The target is a pentapeptide repeat-containing protein from Actinomycetes, or possibly one domain of it, with the sequence: MEIADLTPAERRVWQAFPRGEVVDFRRSDDEDAEDGHAWGPERTVRAKVLRALLLSGTAEEGEVAALRVVGARITGILDLQYATVEHAVRLWGCHFERAAILYGAHVRQLNLSHSYLPALEAATLHVEGVLRLTDCRVPGQVRLGGARLSGITRTVSRQ

The starting design is a 75-residue minibinder: ESFSNSKGQQVILFRDGDQWIILFIDKGRIQQLTINSDSDEDYEELVELLKELFESGASAEEMKEAAKKFVKERQ

Co-folded model of the target and the binder:
């Protein structure tokens, strides 16, 4: 994935990832991700770009990389099947055009709250830390059979 | 532990030590409740309570409120 192949919206996300910075595409605080089918290219990001960051992205020196995107329209399938993702994932208030595939994935933190997803395929997903799906809209299947959490809360108390 | 029916309704419970996460899925929406408790007995009783409510047709909101009340009464 070359930076020259990225749209301006994708480039914002690409450049924010190595520092874990938030990219917020919203025009107001009262948007509903269910309406995201109408969002234009200025806030549209391909799932393949997100996948490339999550699987191959690295932190800037002295920083902690993370994917933190608010209010984006996500095109294509976010396919992380069987992947191990070492970075925190926050896709808050996003509109997914296609299902998110997390079958058998290992992720550090996963927050999809306030997002619209046609379906969520996450059987045997393992989340190390925080799982938040608050107020998601998922008209299709939500599959979480065999999913597991291993919380960071126990390790935070050790100094 | 999960409960589901042909109407697309689901209740999913995760437990990791002292943290319990309950997801209520209904009418294309997910609601979440997080409970902190180390009681194995209370967890099993809550699972049975939610199962009974689910089979009786309780709404996601009703089950969420019942879970909150359950926890409050045992503290």
């Amino acid at each position: 994935m070359e930076i020259a192949d990225l749209t301006p919206a994708e480039r914002r996300v690409w450049q924010a990832f190595p520092r874990g910075e938030v990219v917020d595409f919203r025009r107001s605080d009262d948007e509903d991700a269910e309406d995201g089918h109408a969002w234009g290219p200025e806030r549209t990001v391909r799932a393949k770009v997100l996948r490339a960051l999550l699987l191959s992205g690295t932190a800037e020196e002295g920083e902690v990389a993370a994917l933190r995107v608010v209010g984006a329209r996500i095109t294509g399938i976010l396919d992380l099947q069987y992947a191990t993702v070492e970075h925190a994932v926050r896709l808050w208030g996003c509109h997914f055009e296609r299902a998110a595939i997390l079958y058998g994935a290992h992720v550090r933190q996963l927050n999809l709250s306030h997002s619209y997803l046609p379906a969520l395929e996450a059987a045997t997903l393992h989340v190390e830390g925080v799982l938040r799906l608050t107020d998601c809209r998922v008209p299709g299947q939500v599959r979480l059979g065999g999913a597991r959490l291993s919380g960071i809360t126990r390790t935070v108390s050790r100094q | 532990e999960s409960f589901s029916n042909s109407k697309g309704q689901q209740v999913i419970l995760f437990r990791d030590g002292d943290q319990w996460i309950i997801l209520f899925i209904d009418k294309g929406r997910i609601q979440q409740l997080t409970i902190n408790s180390d009681s194995d007995e209370d967890y099993e009783e809550l699972v049975e309570l939610l199962k009974e409510l689910f089979e009786s047709g309780a709404s996601a909101e009703e089950m969420k409120e019942a879970a909150k009340k359950f926890v409050k009464e045992r503290q």

The site is a stretch of short strands and loops running from Leu131 to Arg154 of the target. Below, residues numbered above 100 belong to the target and all others to the binder. On the binder's second and third strands, Ile12, Phe14, Ile21 and Ile25 meet a hydrophobic surface formed by Leu131, Val142, Leu144, Ala147 and Leu149. Its fourth strand lies alongside the target, pairing backbone to backbone at Ile30. None of these binders has been made or assayed; all structures and outcomes are computed.

The first mutant carries I21L, on the third strand, where isoleucine rests against Leu149. The change is predicted to enhance affinity, and the mutant becomes the working design. Leu21 keeps Leu149 and also reaches Leu131, which Phe14 ceases to touch. Moving the side chain's branch outward by one carbon probably lets it fit between the two target leucines.

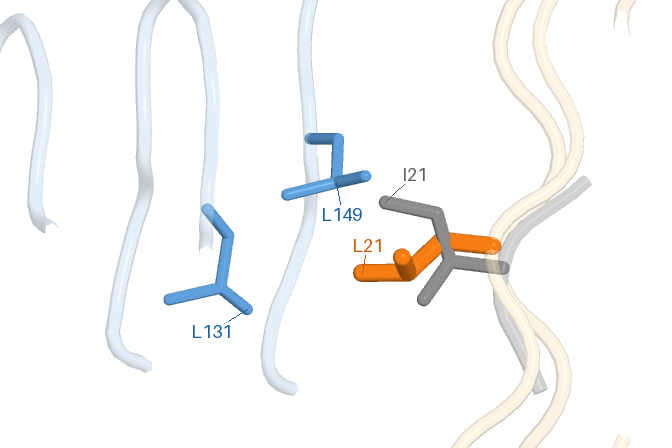
I21L near Leu131 and Leu149, with the old side chain gray, the new one orange and target residues blue. Each close-up shows one of several predicted models, with close polar atoms joined by dashes; only those that persist from model to model count as bonds in the text.

L23K replaces a leucine on the same strand that only grazes Leu133 and Leu144. Modelled engagement of the target wanes sharply, and the working design stays as it is. No reliable bound structure emerges. A charge is probably costly in these nonpolar surroundings, though the leucine's light contacts hardly explain so large an effect.

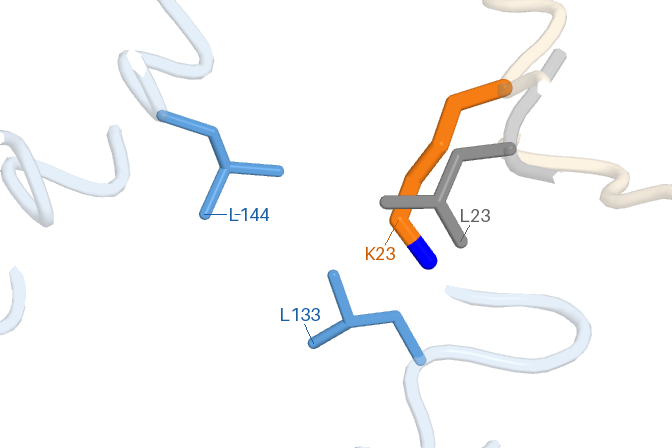
L23K beside Leu133 and Leu144.

The next mutant pairs L23G, at that same leucine, with Q32E, where glutamine on the fourth strand hydrogen-bonds to the backbone of Leu131 and Leu133. The prediction is a much worse binder, with no dependable pose. Glycine removes packing and favors strands poorly, while glutamate lacks the amide's hydrogen-bond donor; either could be responsible.

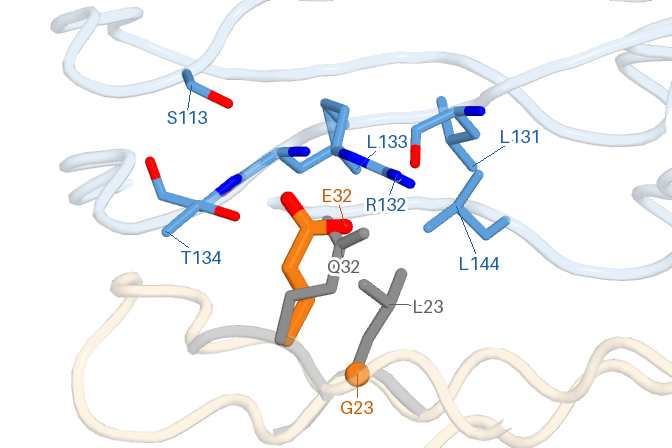
Q32E and L23G laid onto the earlier design's pose, near Leu131, Leu133 and Leu144.

Q10N and K27A alter a glutamine bonded to the backbone of Val142 and a loop lysine that makes a backbone hydrogen bond to Arg137. The pair is predicted to lower affinity and is set aside. Asn10 finds no lasting partner, perhaps because it is one carbon shorter. Ala27 only brushes Arg137, and Asp16 loses contact with Ser150.

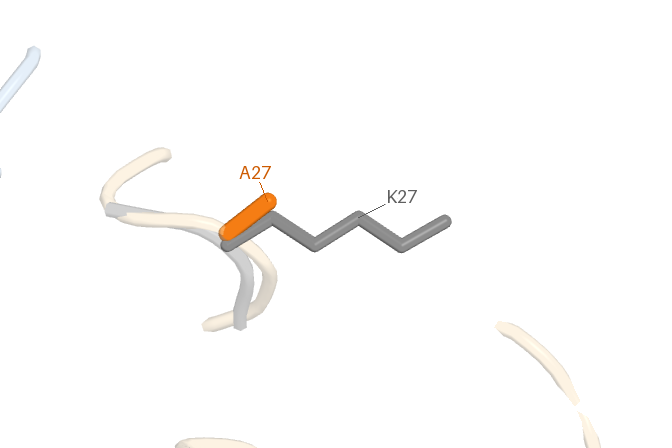
K27A, with no target residue near enough to be drawn.

R29N and Q32M both fall on the fourth strand, where Arg29 lies against the like-charged Arg137 and Gln32 bonds to the target backbone. Computed engagement drops steeply. Asn29 scarcely reaches Cys136 and Arg137, Met32 trades hydrogen bonds for packing on Arg132 and Leu133, and Ile30 slips away from Leu133 and Val142. Any relief of charge repulsion seems to be outweighed by a loosening of the strand.

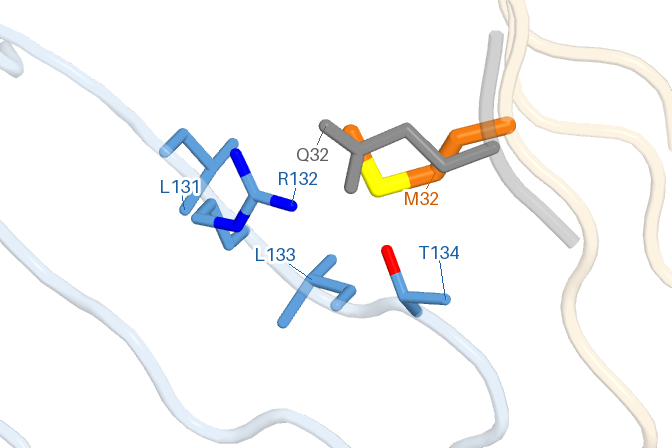
Q32M near Leu131, Arg132 and Leu133.

Another mutant combines L21F, G28N, R29N and I30D. Leu21 touches Leu131 and Leu149, Gly28 bonds to Arg137 and Val138 through its backbone, and Arg29 leans on Arg137. Ile30 pairs with Asp135 and Cys136 while packing among Leu133, Cys136, Val138 and Val142. The expected result is a far weaker binder, and the complex cannot be modelled with confidence. Aspartate in the nonpolar niche of position 30 is a plausible cause, but only one of four.

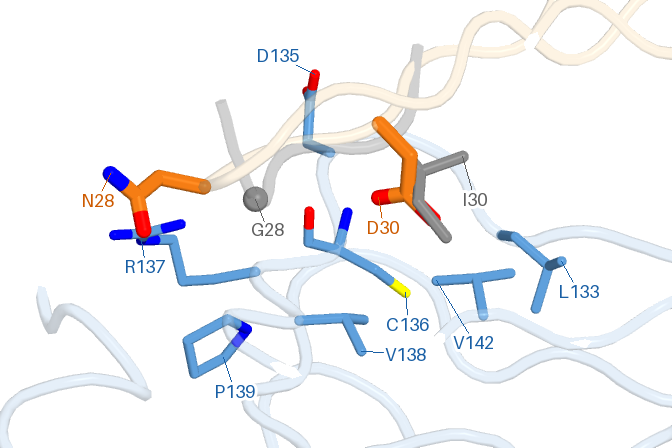
I30D and G28N laid onto the earlier design's pose, near Leu133, Cys136, Val138 and Val142.

D16I, G17L, K27E and Q32R come together next. Asp16 touches Leu149 and Ser150 and bonds to the backbone of Gly151, Gly17 sits in a loop with no steady partner, and Lys27 and Gln32 make the bonds already described. The set is predicted to lower affinity greatly, and gives no trustworthy pose. Isoleucine cannot supply a side-chain hydrogen bond, and Arg32 would bring positive charge near Arg132, though neither effect is isolated.

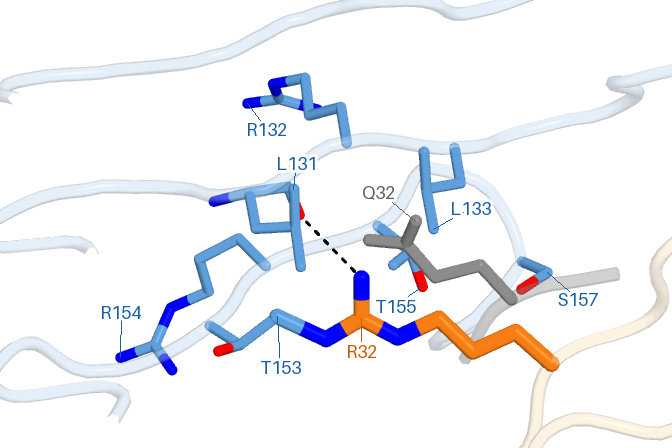
Q32R near Leu131, Arg132, Leu133 and Arg154.

F14M and K27R replace the phenylalanine resting on Ala147 and Leu149 and the lysine bonded to Arg137. Predicted engagement weakens. Met14 keeps both contacts, but Arg27 has no steady partner, and three links disappear elsewhere: Gln10 to Val142, Ile12 to Leu144 and Asp16 to Gly151. Two conservative changes thus appear to shift the second strand as a whole.

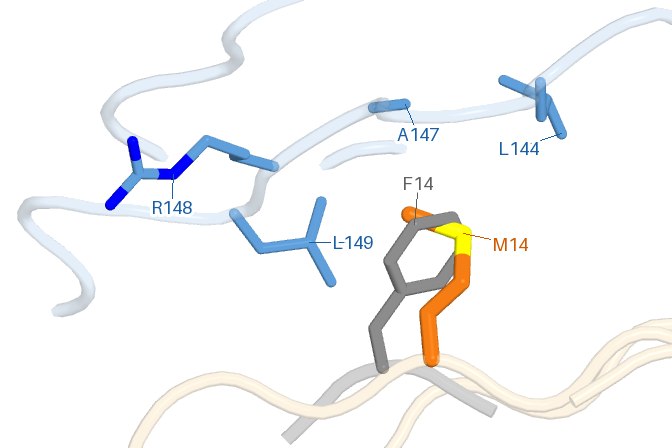
F14M near Leu144, Ala147 and Leu149.

D16N, L21F, R29E and Q32E span the interface, from Asp16 and Leu21 by Leu149 to Arg29 on Arg137 and Gln32 at the target backbone. The model gives a much poorer binder, without a credible pose. Glu29 might in principle attract Arg137, but any such benefit could be masked by a bulkier residue at 21 or the lost donor at 32.

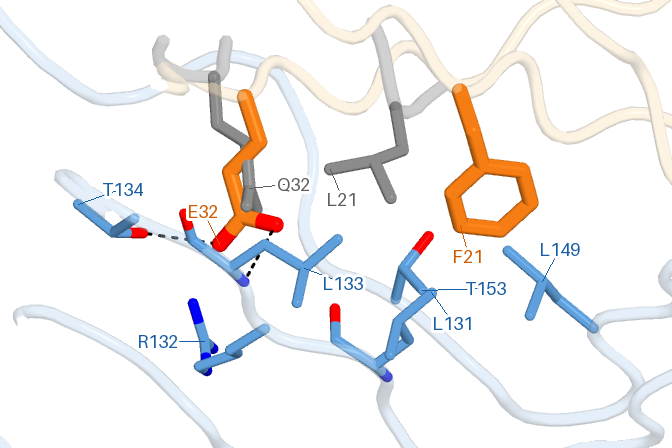
Q32E and L21F near Leu131, Leu133 and Leu149.

K27E and I30H change the lysine bonded to Arg137 and the isoleucine nestled among Leu133, Cys136, Val138 and Val142. Affinity is predicted to fall a long way, and the binding mode is unresolved. Histidine, like aspartate earlier, is polar and probably ill suited to this niche, although the charge reversal at 27 may contribute.

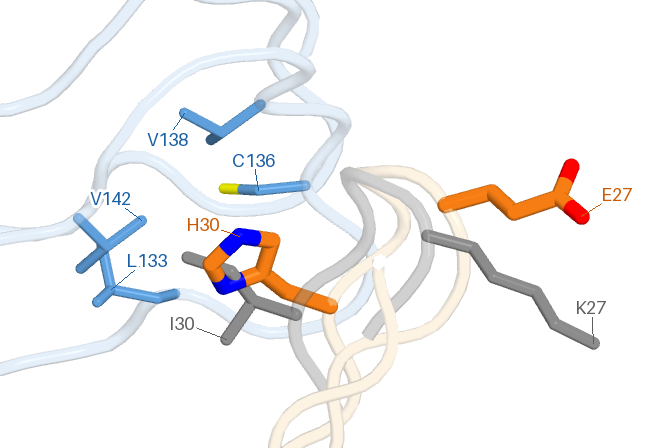
I30H and K27E, with Leu133, Cys136, Val138 and Val142.

G17Y and L23S replace the unengaged loop glycine and the leucine that grazes Leu133 and Leu144. Modelled engagement declines heavily. Tyr17 packs against Arg154 and hydrogen-bonds to it, but Ser23 makes no lasting contact, and Gln32 loses its bond to Leu131 while settling against Leu133. The new contact apparently cannot offset the loss of the leucine or of the loop's glycine.

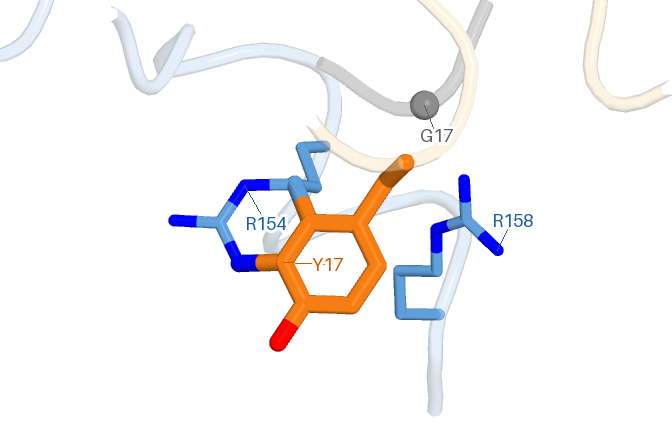
G17Y beside Arg154 and Arg158.

I30V and T34D alter the isoleucine in the nonpolar niche and a threonine farther along the fourth strand with no steady partner. The prediction is a better binder, and both changes enter the working design. Val30 gives up Val138 and Val142, but keeps Leu133, Cys136 and the backbone pairing, as suits a nonpolar, strand-favoring residue. Asp34 forms a salt bridge with Arg132. That bridge is a likely source of the gain, though neither change is examined alone.

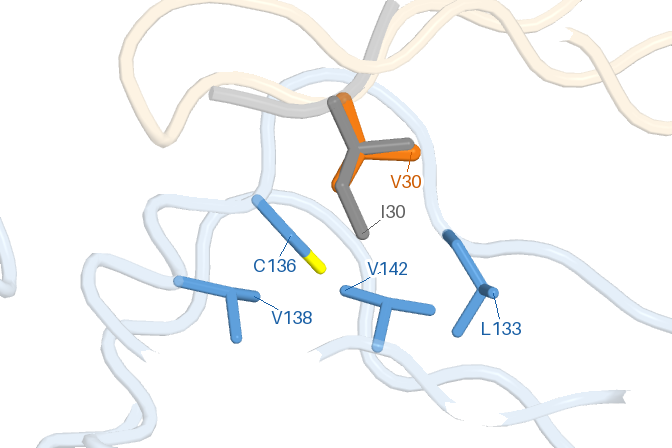
I30V near Leu133, Cys136, Val138 and Val142.

L23W, K27W, G28M and R29Q replace Leu23, which now packs on Leu133, and the three consecutive residues that meet Arg137 and Val138. The combination is predicted to reduce affinity severely, and no convincing complex forms. The tryptophans may crowd the interface, and the turn may need the backbone freedom of Gly28.

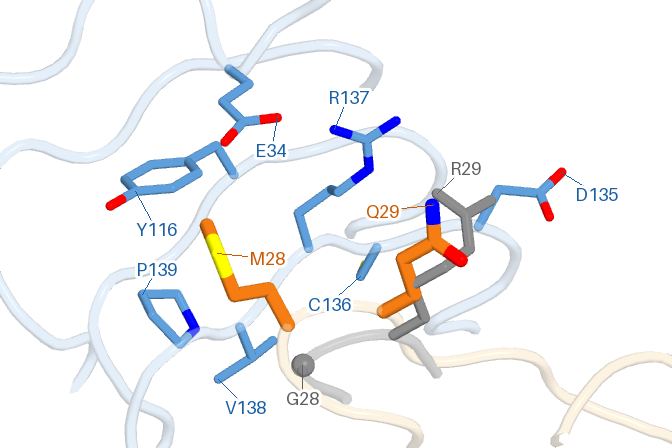
G28M and R29Q near Cys136, Arg137, Val138 and Pro139.

L23I, K27F, Q32G and D34W affect Leu23 on Leu133, Lys27 at Arg137, Gln32 with its backbone bonds and packing on Arg132, and Asp34 in its salt bridge. Computed engagement wanes markedly, leaving the pose uncertain. Removing both polar anchors of the fourth strand could suffice, so little can be concluded about isoleucine at 23.

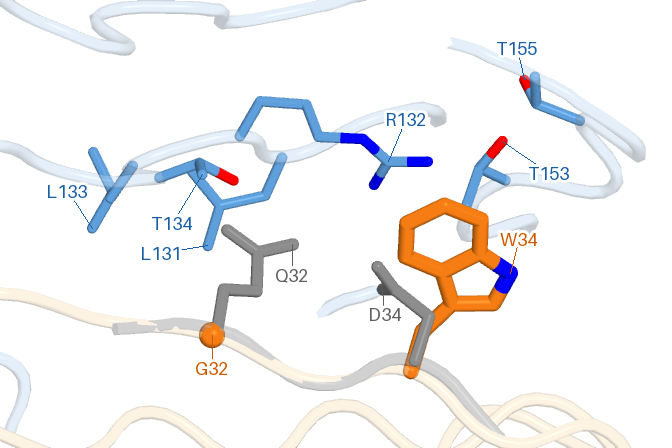
D34W and Q32G laid onto the earlier design's pose, near Leu131, Arg132 and Leu133.

F14R alone changes the phenylalanine, which in the working design covers Leu144, Ala147 and Leu149. The expected outcome is a worse binder. Arg14 touches Leu144 and Gly146 and bonds to the backbone of Ala147, but leaves Leu149. Ile12 gains Val142, and Asp16 moves its backbone partner from Gly151 to Leu149, while Gln10 loses Val142 and Gln19 loses Ile152. A long, charged side chain probably covers this hydrophobic patch poorly.

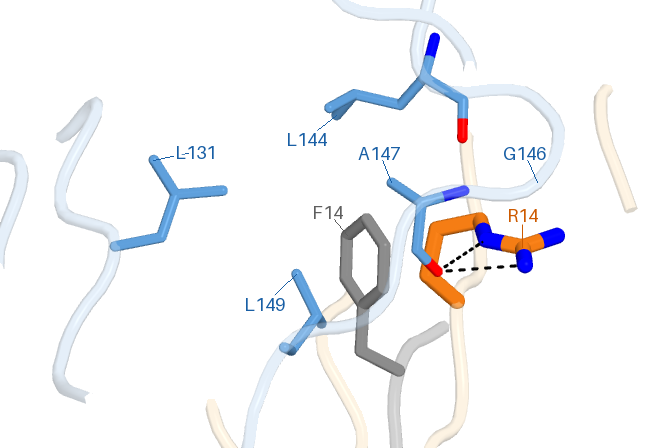
F14R near Leu144, Gly146, Ala147 and Leu149.

E1M, S4E, F14V and Q75S change that same phenylalanine along with three residues near the chain ends that have no steady target contact. The mutant is predicted to have higher affinity and becomes the working design. Val14 retains Leu144, Ala147 and Leu149, Ile12 gains Val142, and Asp16 exchanges its bond to Gly151 for packing and a salt bridge with Arg148. Compact and more strand-favoring than methionine or arginine, valine may seat the second strand better. The other three positions remain unengaged, but indirect contributions cannot be excluded.

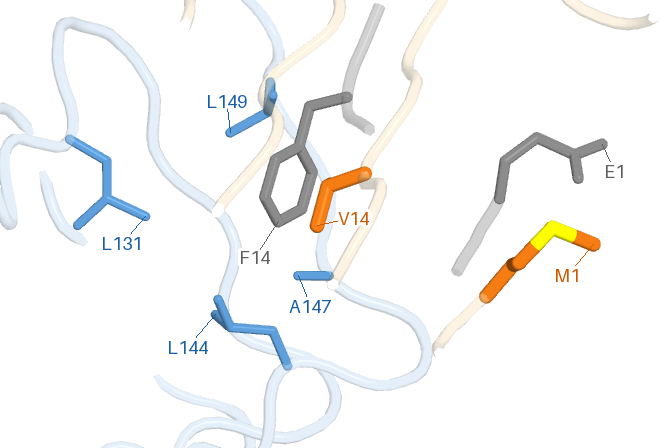
F14V and E1M, with Leu131, Leu144, Ala147 and Leu149.

The best design overall therefore carries E1M, S4E, F14V, I21L, I30V, T34D and Q75S. It is predicted to bind far better than the start, through a confidently modelled interface, and its sequence is: MSFENSKGQQVILVRDGDQWLILFIDKGRVQQLDINSDSDEDYEELVELLKELFESGASAEEMKEAAKKFVKERS

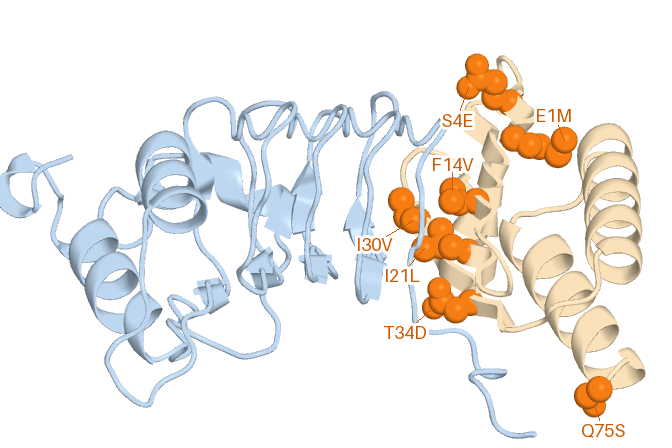
The final complex, with the target pale blue, the binder pale orange and side chains that differ from the start as orange spheres.

For this target, the predictions favor aliphatic side chains on the binder's strands: Ile12, Val14 and Ile25 over Val142, Leu144, Ala147 and Leu149, Leu21 against Leu131, and Leu23 and Val30 against Leu133. They favor keeping the backbone bonds from Lys27, Gly28 and position 30 to the target's Asp135 through Val138, together with a glutamine at 32 to bond to the backbone of Leu131 and Leu133. At the margins, aspartates at 16 and 34 complement Arg148 and Arg132, while Arg29 is tolerated beside Arg137. The predictions disfavor positive charge at 14 and 23. Less certainly, because these changes always come with others, they disfavor polar residues at 30, phenylalanine at 21 and replacement of Lys27, Gly28, Arg29 or Gln32.